Nanobody edits against acyl carrier protein

The target is acyl carrier protein: MIFEKVRKVIAEHLGINEAEVQLDSKFQEDLGVDSLDIFEIAMELEEEFDLEISNEDLEGIKTIGNLVDYISSKVE

The starting nanobody, numbered sequentially along its chain: EVQLVESGGGLVQPGGSLRLSCAASGFKLDRTANAWYRQAPGKGRELVAGIFSDGRAVYADSVKGRFTISRDNAKNTLYLQMNSLRPEDTAVYYCAARSRDGGRHYRNLHWGQGTLVTVSS

Computed backbone of the complex, before any changes:
Amino acid sequence: MIFEKVRKVIAEHLGINEAEVQLDSKFQEDLGVDSLDIFEIAMELEEEFDLEISNEDLEGIKTIGNLVDYISSKVE
Amino acid sequence: EVQLVESGGGLVQPGGSLRLSCAASGFKLDRTANAWYRQAPGKGRELVAGIFSDGRAVYADSVKGRFTISRDNAKNTLYLQMNSLRPEDTAVYYCAARSRDGGRHYRNLHWGQGTLVTVSS
């Protein structure tokens, strides 16, 4: 589903195990994601879900769960 | 037909400037994120600068303050202004953009053919 696809994209981008990516994981504190990583992940998610993802939409997203909720709102 | 056409590369002395262009046809650039990547000899392709659909830009640390990504939506063209060029900026530069297909095409990310930038005295 959405979380599983998001988890896979992030884990592949960062070169980490999918199990390390959980809904309560924080992008910066837990996963070490910087703004360049977020941009590339956003491009990959735009492809995976056929979405438009703006920087403004991402500014309030701190956890994987926040990102999954955001994507869910766009595809539903 | 979906196409990205890059131009503007060339030979320039250290400290010089170049402006790269990437003209898109068959889709609108401002619907998704767009980016400039580069690949130096013997290295992998790396993100240089990106621009979100709403116009916010991000930059690799190595080019911050020297390069500016921009998009002219009326001309459907992505630009990279490169100032204060250094020998380490030598690479083939590629633009990347996604078309919003929504239909039968399952891969929407497109790349240009690349334009060579050589910074040498």

Every structure and every verdict on binding here comes from computation, not from experiment.

1. Q: What happens with F to M at position 52, in CDR2, together with G to A at position 102, in CDR3? The binder's F52 rests against target F39, S54, N55 and L58, while G102 grazes target D50.

A: The pair is predicted to be deleterious, so the starting design remains the reference. The model cannot place this candidate reliably. Losing the aromatic ring beside target F39 may be responsible, but neither edit is tested alone.

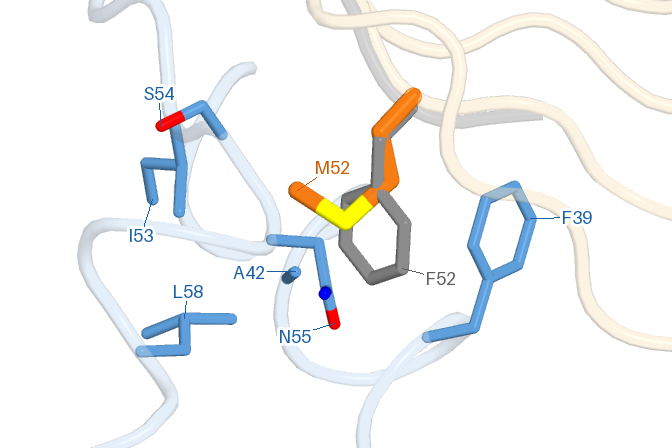
F to M at position 52, overlaid on the reference pose, with the old side chain gray, the new one orange, and target residues including F39, N55 and L58 blue. Dashes in these pictures mark polar contacts in a single prediction; the description keeps to bonds found in a majority of the models.

2. Q: How does S to Q at position 53 fare? This CDR2 serine sits against target E52 and hydrogen-bonds to it.

A: By the model, the candidate is less likely to bind, and it is dropped. No dependable pose emerges; perhaps the spot suits a short polar side chain better than a long one.

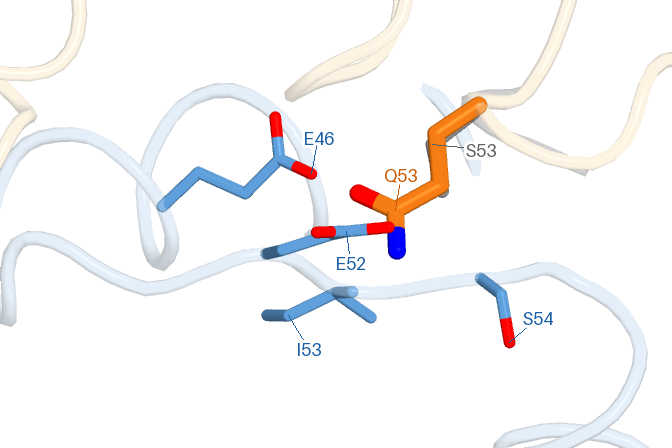
S to Q at position 53, overlaid on the reference pose near target E46, E52, I53 and S54.

3. Q: What about R to V at position 98? This CDR3 arginine lies against target E46 and E47, forms a salt bridge with D50 and hydrogen-bonds to the L51 backbone.

A: The edit is predicted to be beneficial and joins the reference. V98 contacts target M43 and E47. Binder A33 and Y37 also reach M43, and binder V58 meets target L36. A compact nonpolar residue probably lets this helical surface settle closer, outweighing the lost salt bridge.

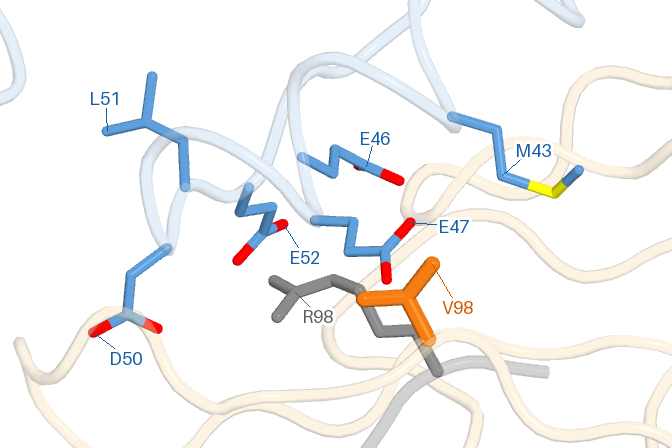
R to V at position 98, among target M43, E46, E47 and D50.

4. Q: What follows from Y to R at position 106, where the CDR3 tyrosine has no consistent contact with the target?

A: The model finds binding much less likely, and the reference stands. The candidate has no reliable pose, so contacts cannot explain why adding a positive charge near an acidic surface fares so poorly here.

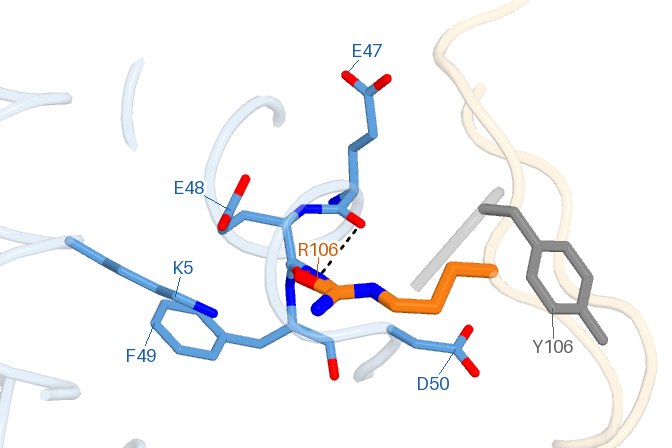
Y to R at position 106, with target E47, E48, F49 and D50.

5. Q: What does A to T at position 33 do? This CDR1 alanine touches target F39 and M43, and its backbone hydrogen-bonds to target E46.

A: Predicted to be beneficial, the edit is carried forward. T33 keeps the F39 contact and backbone bond, and adds packing and another hydrogen bond with E46, although binder R100 loses its salt bridge to target D50. Threonine's small, branched shape and hydroxyl may together suit this border between nonpolar and acidic surface.

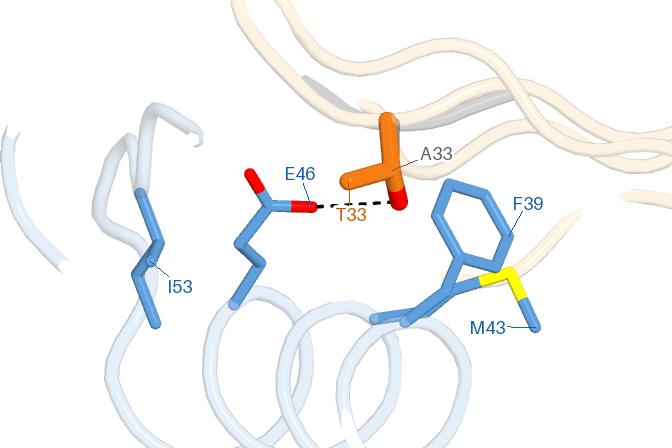
A to T at position 33, beside target F39, M43 and E46.

6. Q: How does the model treat R to Y at position 100? The CDR3 arginine now lies along target L51 and E52, forming a salt bridge with the latter.

A: It rates the edit strongly deleterious, so R100 stays. The tyrosine finds no lasting contact, and binder S53 loses its hold on target E52, even as binder R31 pairs with that glutamate. This acidic loop seems to favor a flexible, positive side chain over a neutral ring.

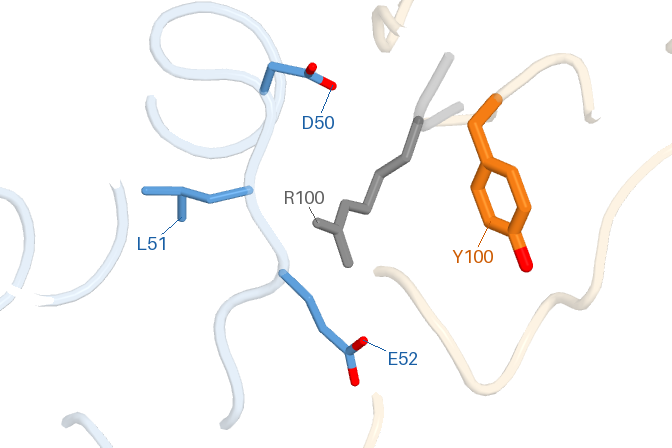
R to Y at position 100, near target D50, L51 and E52.

7. Q: What comes of N to R at position 108, where the CDR3 asparagine leans on target E47?

A: This candidate is more likely to bind, by the model, and becomes the reference. R108 only brushes E47. Elsewhere, binder R31 and R100 gain salt bridges to target E52 and D50 respectively, and binder Y106 meets D50. Binder T32 and T33 stop packing against target E46, and T33 loses its backbone bond. The benefit may be indirect, through a shift toward the acidic loop.

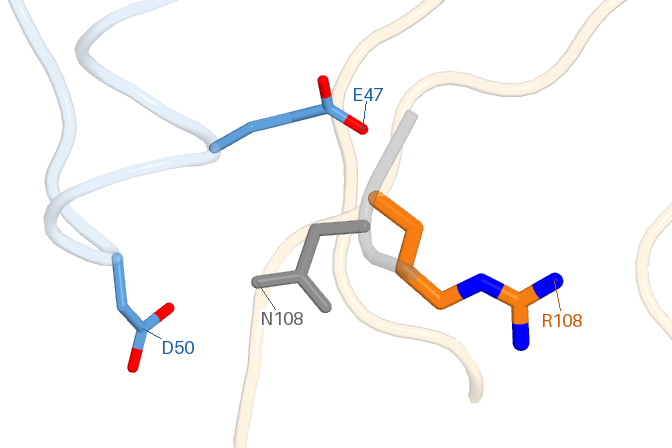
N to R at position 108, with target E47 and D50.

8. Q: What is the effect of V to R at position 98, restoring the original residue? The binder's valine currently rests on target M43.

A: The reversal is predicted to be strongly deleterious, and V98 is kept. The model finds no convincing pose, consistent with a long, charged side chain fitting poorly beside the methionine.

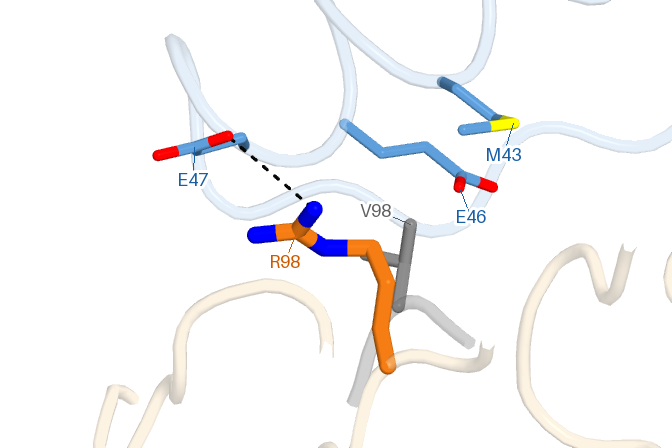
V to R at position 98, beside target M43, E46 and E47.

9. Q: How about I to V at position 51, where the CDR2 isoleucine only skims target F39?

A: The edit is predicted to be neutral, and the reference keeps I51. Valine makes the same marginal contact, suggesting that the extra carbon matters little to the interface.

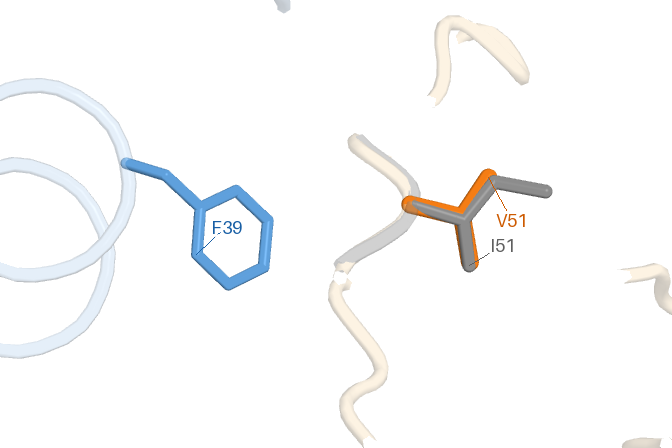
I to V at position 51, near target F39.

10. Q: What happens with S to H at position 53? The binder's serine still touches target E52 and hydrogen-bonds to it.

A: Binding becomes much less likely in the model, so serine stays. H53 preserves both interactions and reaches target S54, while binder R56 gains a salt bridge to target E59. However, binder D54 loses its packing against target N55 and its hydrogen bonds to the N55 and E56 backbone. The larger ring plausibly displaces its neighbor.

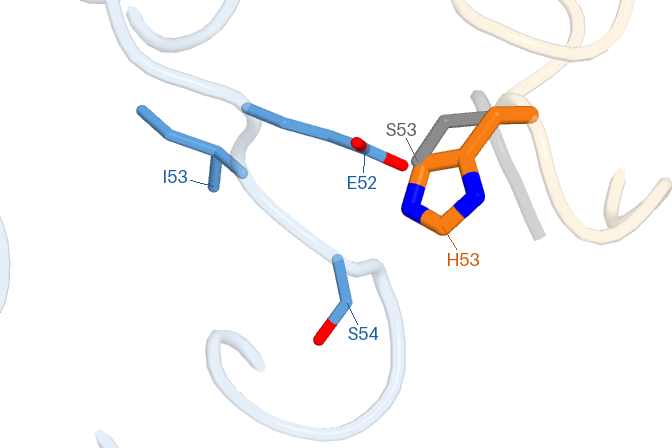
S to H at position 53, with target E52, I53 and S54.

11. Q: How does T to S at position 33 fare? The binder's threonine contacts target F39 and M43 and hydrogen-bonds to E46.

A: The prediction is strongly deleterious, and T33 remains. Serine keeps the same partners; binder V98 gains contact with target E46 and E47, while binder L109 loses target M43. Threonine's methyl group may help seat the interface, but these modest shifts do not readily explain so large a drop.

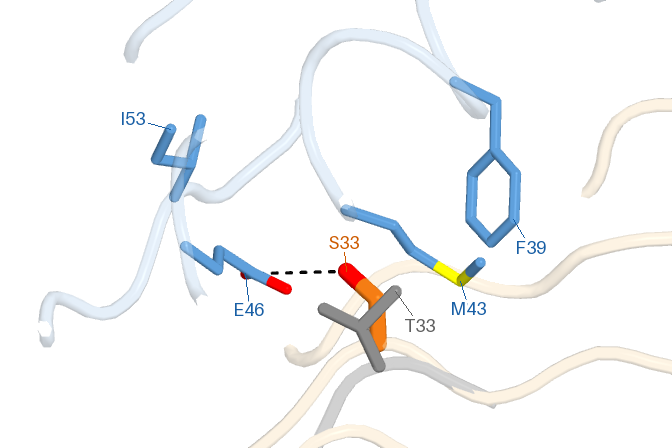
T to S at position 33, beside target F39, M43 and E46.

12. Q: What do R to Y at position 100 and R to F at position 107 do together? Both CDR3 arginines form salt bridges with target D50. R107 also makes backbone hydrogen bonds with D50 and lies against it and target L51.

A: They make the candidate far less likely to bind, by the model, and neither is kept. No trustworthy pose results. Removing two positive partners of D50 is a likely cause, though their shares cannot be separated here.

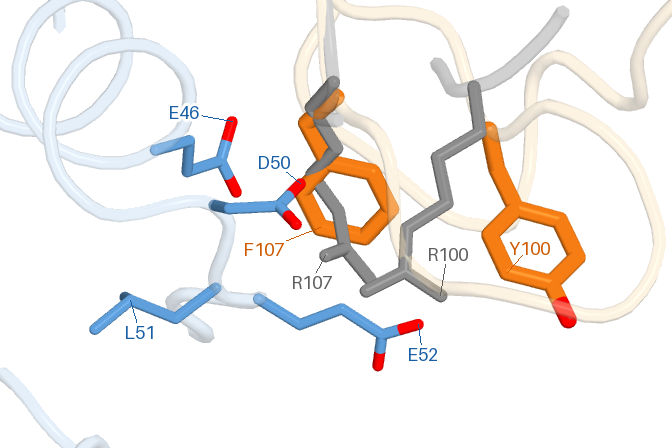
R to Y at position 100 and R to F at position 107, around target D50, L51 and E52.

13. Q: What about T to R at position 33 with R to E at position 107? Binder T33 engages target F39, M43 and E46, while binder R107 holds target D50 and L51.

A: This combination is predicted to be strongly deleterious, leaving the reference unchanged. The model cannot settle on a pose. Arginine may crowd the helix and glutamate may repel D50; either or both could account for the result.

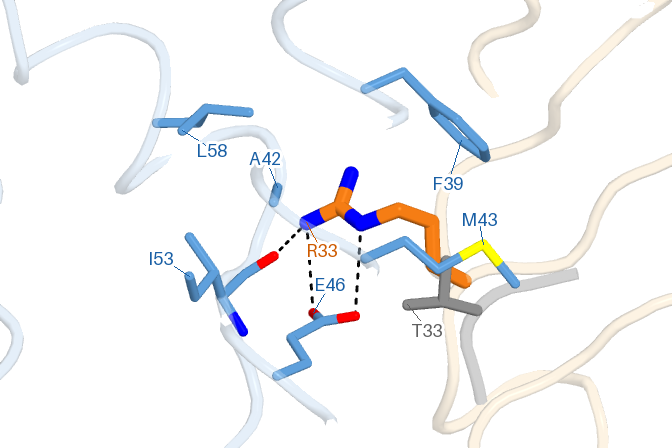
T to R at position 33, among target F39, A42, M43 and E46.

14. Q: What follows from T to Q at position 32? This CDR1 threonine has no stable target contact in the reference.

A: The model judges the candidate much less likely to bind, and it is set aside. Q32 grazes target E46, L51 and E52. Binder T33 trades packing with target M43 for E46, and binder D54 loses its contact with target S54 and its bond to the N55 backbone. The longer side chain may disturb established contacts while adding little.

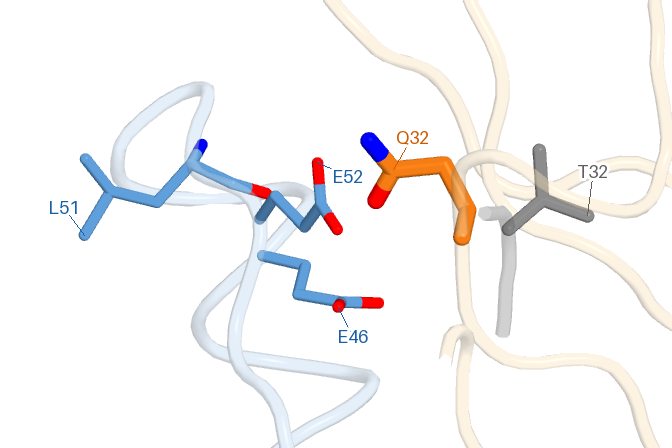
T to Q at position 32, near target E46, L51 and E52.

15. Q: What comes of N to M at position 34 with Y to R at position 106? Binder N34, in CDR1, skims target F39, and binder Y106 now rests on target D50.

A: The pair is predicted to be beneficial, and both edits enter the reference. M34 still only skims F39. R106 keeps the D50 contact and hydrogen-bonds to the backbone of target E47 and E48. Binder R31 and V98 add packing against target E52 and E46 respectively. The new bonds may help, but the same arginine edit was strongly deleterious in candidate 4, so its value probably depends on M34, the intervening edits, or both.

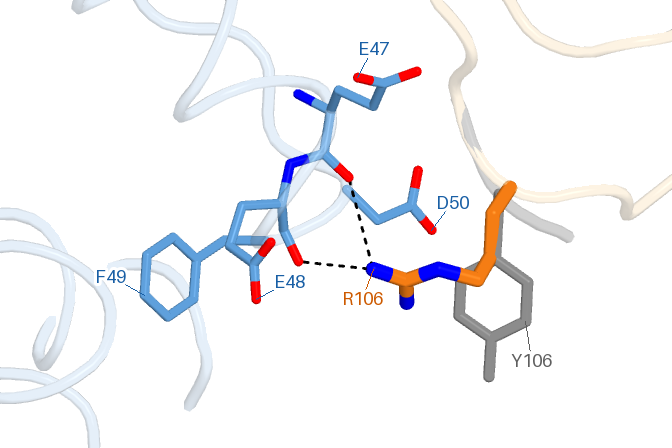
Y to R at position 106, beside target E47, E48, F49 and D50.

16. Q: What does G to W at position 50 do, where the CDR2 glycine lightly touches target F39?

A: It is predicted to be strongly deleterious, and glycine stays. No reliable pose is found. Target F39 is already surrounded by binder side chains, which probably leave no room for tryptophan.

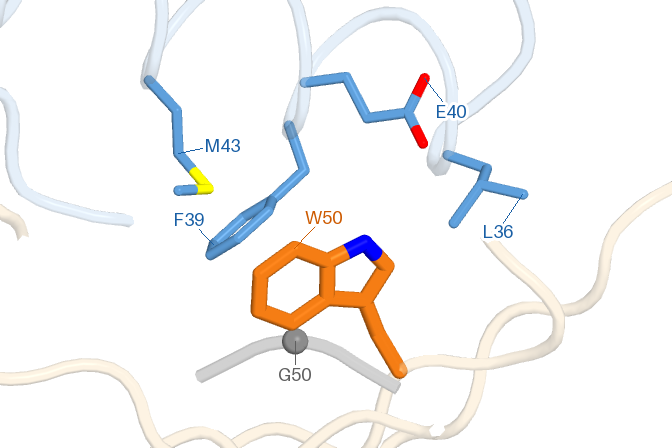
G to W at position 50, with target L36, F39, E40 and M43.

The best design overall is candidate 15: EVQLVESGGGLVQPGGSLRLSCAASGFKLDRTTMAWYRQAPGKGRELVAGIFSDGRAVYADSVKGRFTISRDNAKNTLYLQMNSLRPEDTAVYYCAAVSRDGGRHRRRLHWGQGTLVTVSS

It carries A to T at position 33, N to M at position 34, R to V at position 98, Y to R at position 106 and N to R at position 108. The model is confident in its interface and finds it far more likely to bind than the starting design.

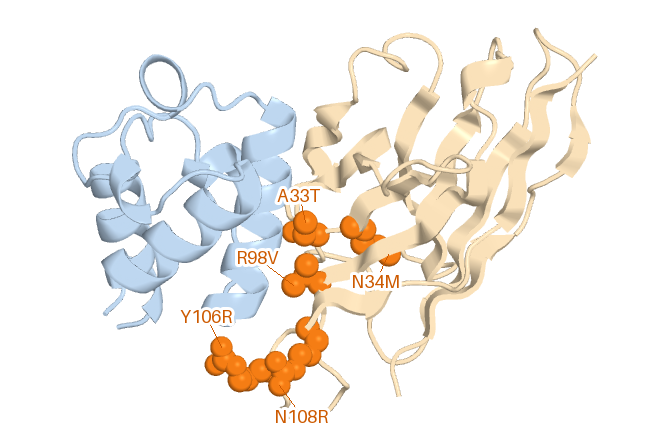
The final complex, with the target pale blue, the binder pale orange and side chains that differ from the start as orange spheres.

Against this target, the predictions favor a close, largely nonpolar fit over the helical patch of L36, F39 and M43. Binder A35, L47, F52, V58 and a compact V98 supply it. At its edge, binder Y37 hydrogen-bonds to target E40 and binder T33 to target E46, with threonine preferred over alanine or serine.

Along the target's acidic loop, the predictions favor binder arginines: R31 for target E52, and R100 and R107 for target D50. Binder R108 seems to help indirectly, while R106 is favored only in the context of other edits. A small S53 on the binder bonds to target E52 and appears to leave neighboring D54 free to reach the target backbone at N55 and E56.

The model disfavors added bulk at binder positions 32, 50 and 53, arginine at 98, and candidates that strip positive charge from the loop contacts. Positive charge seems useful only where it fits, even on so acidic a target.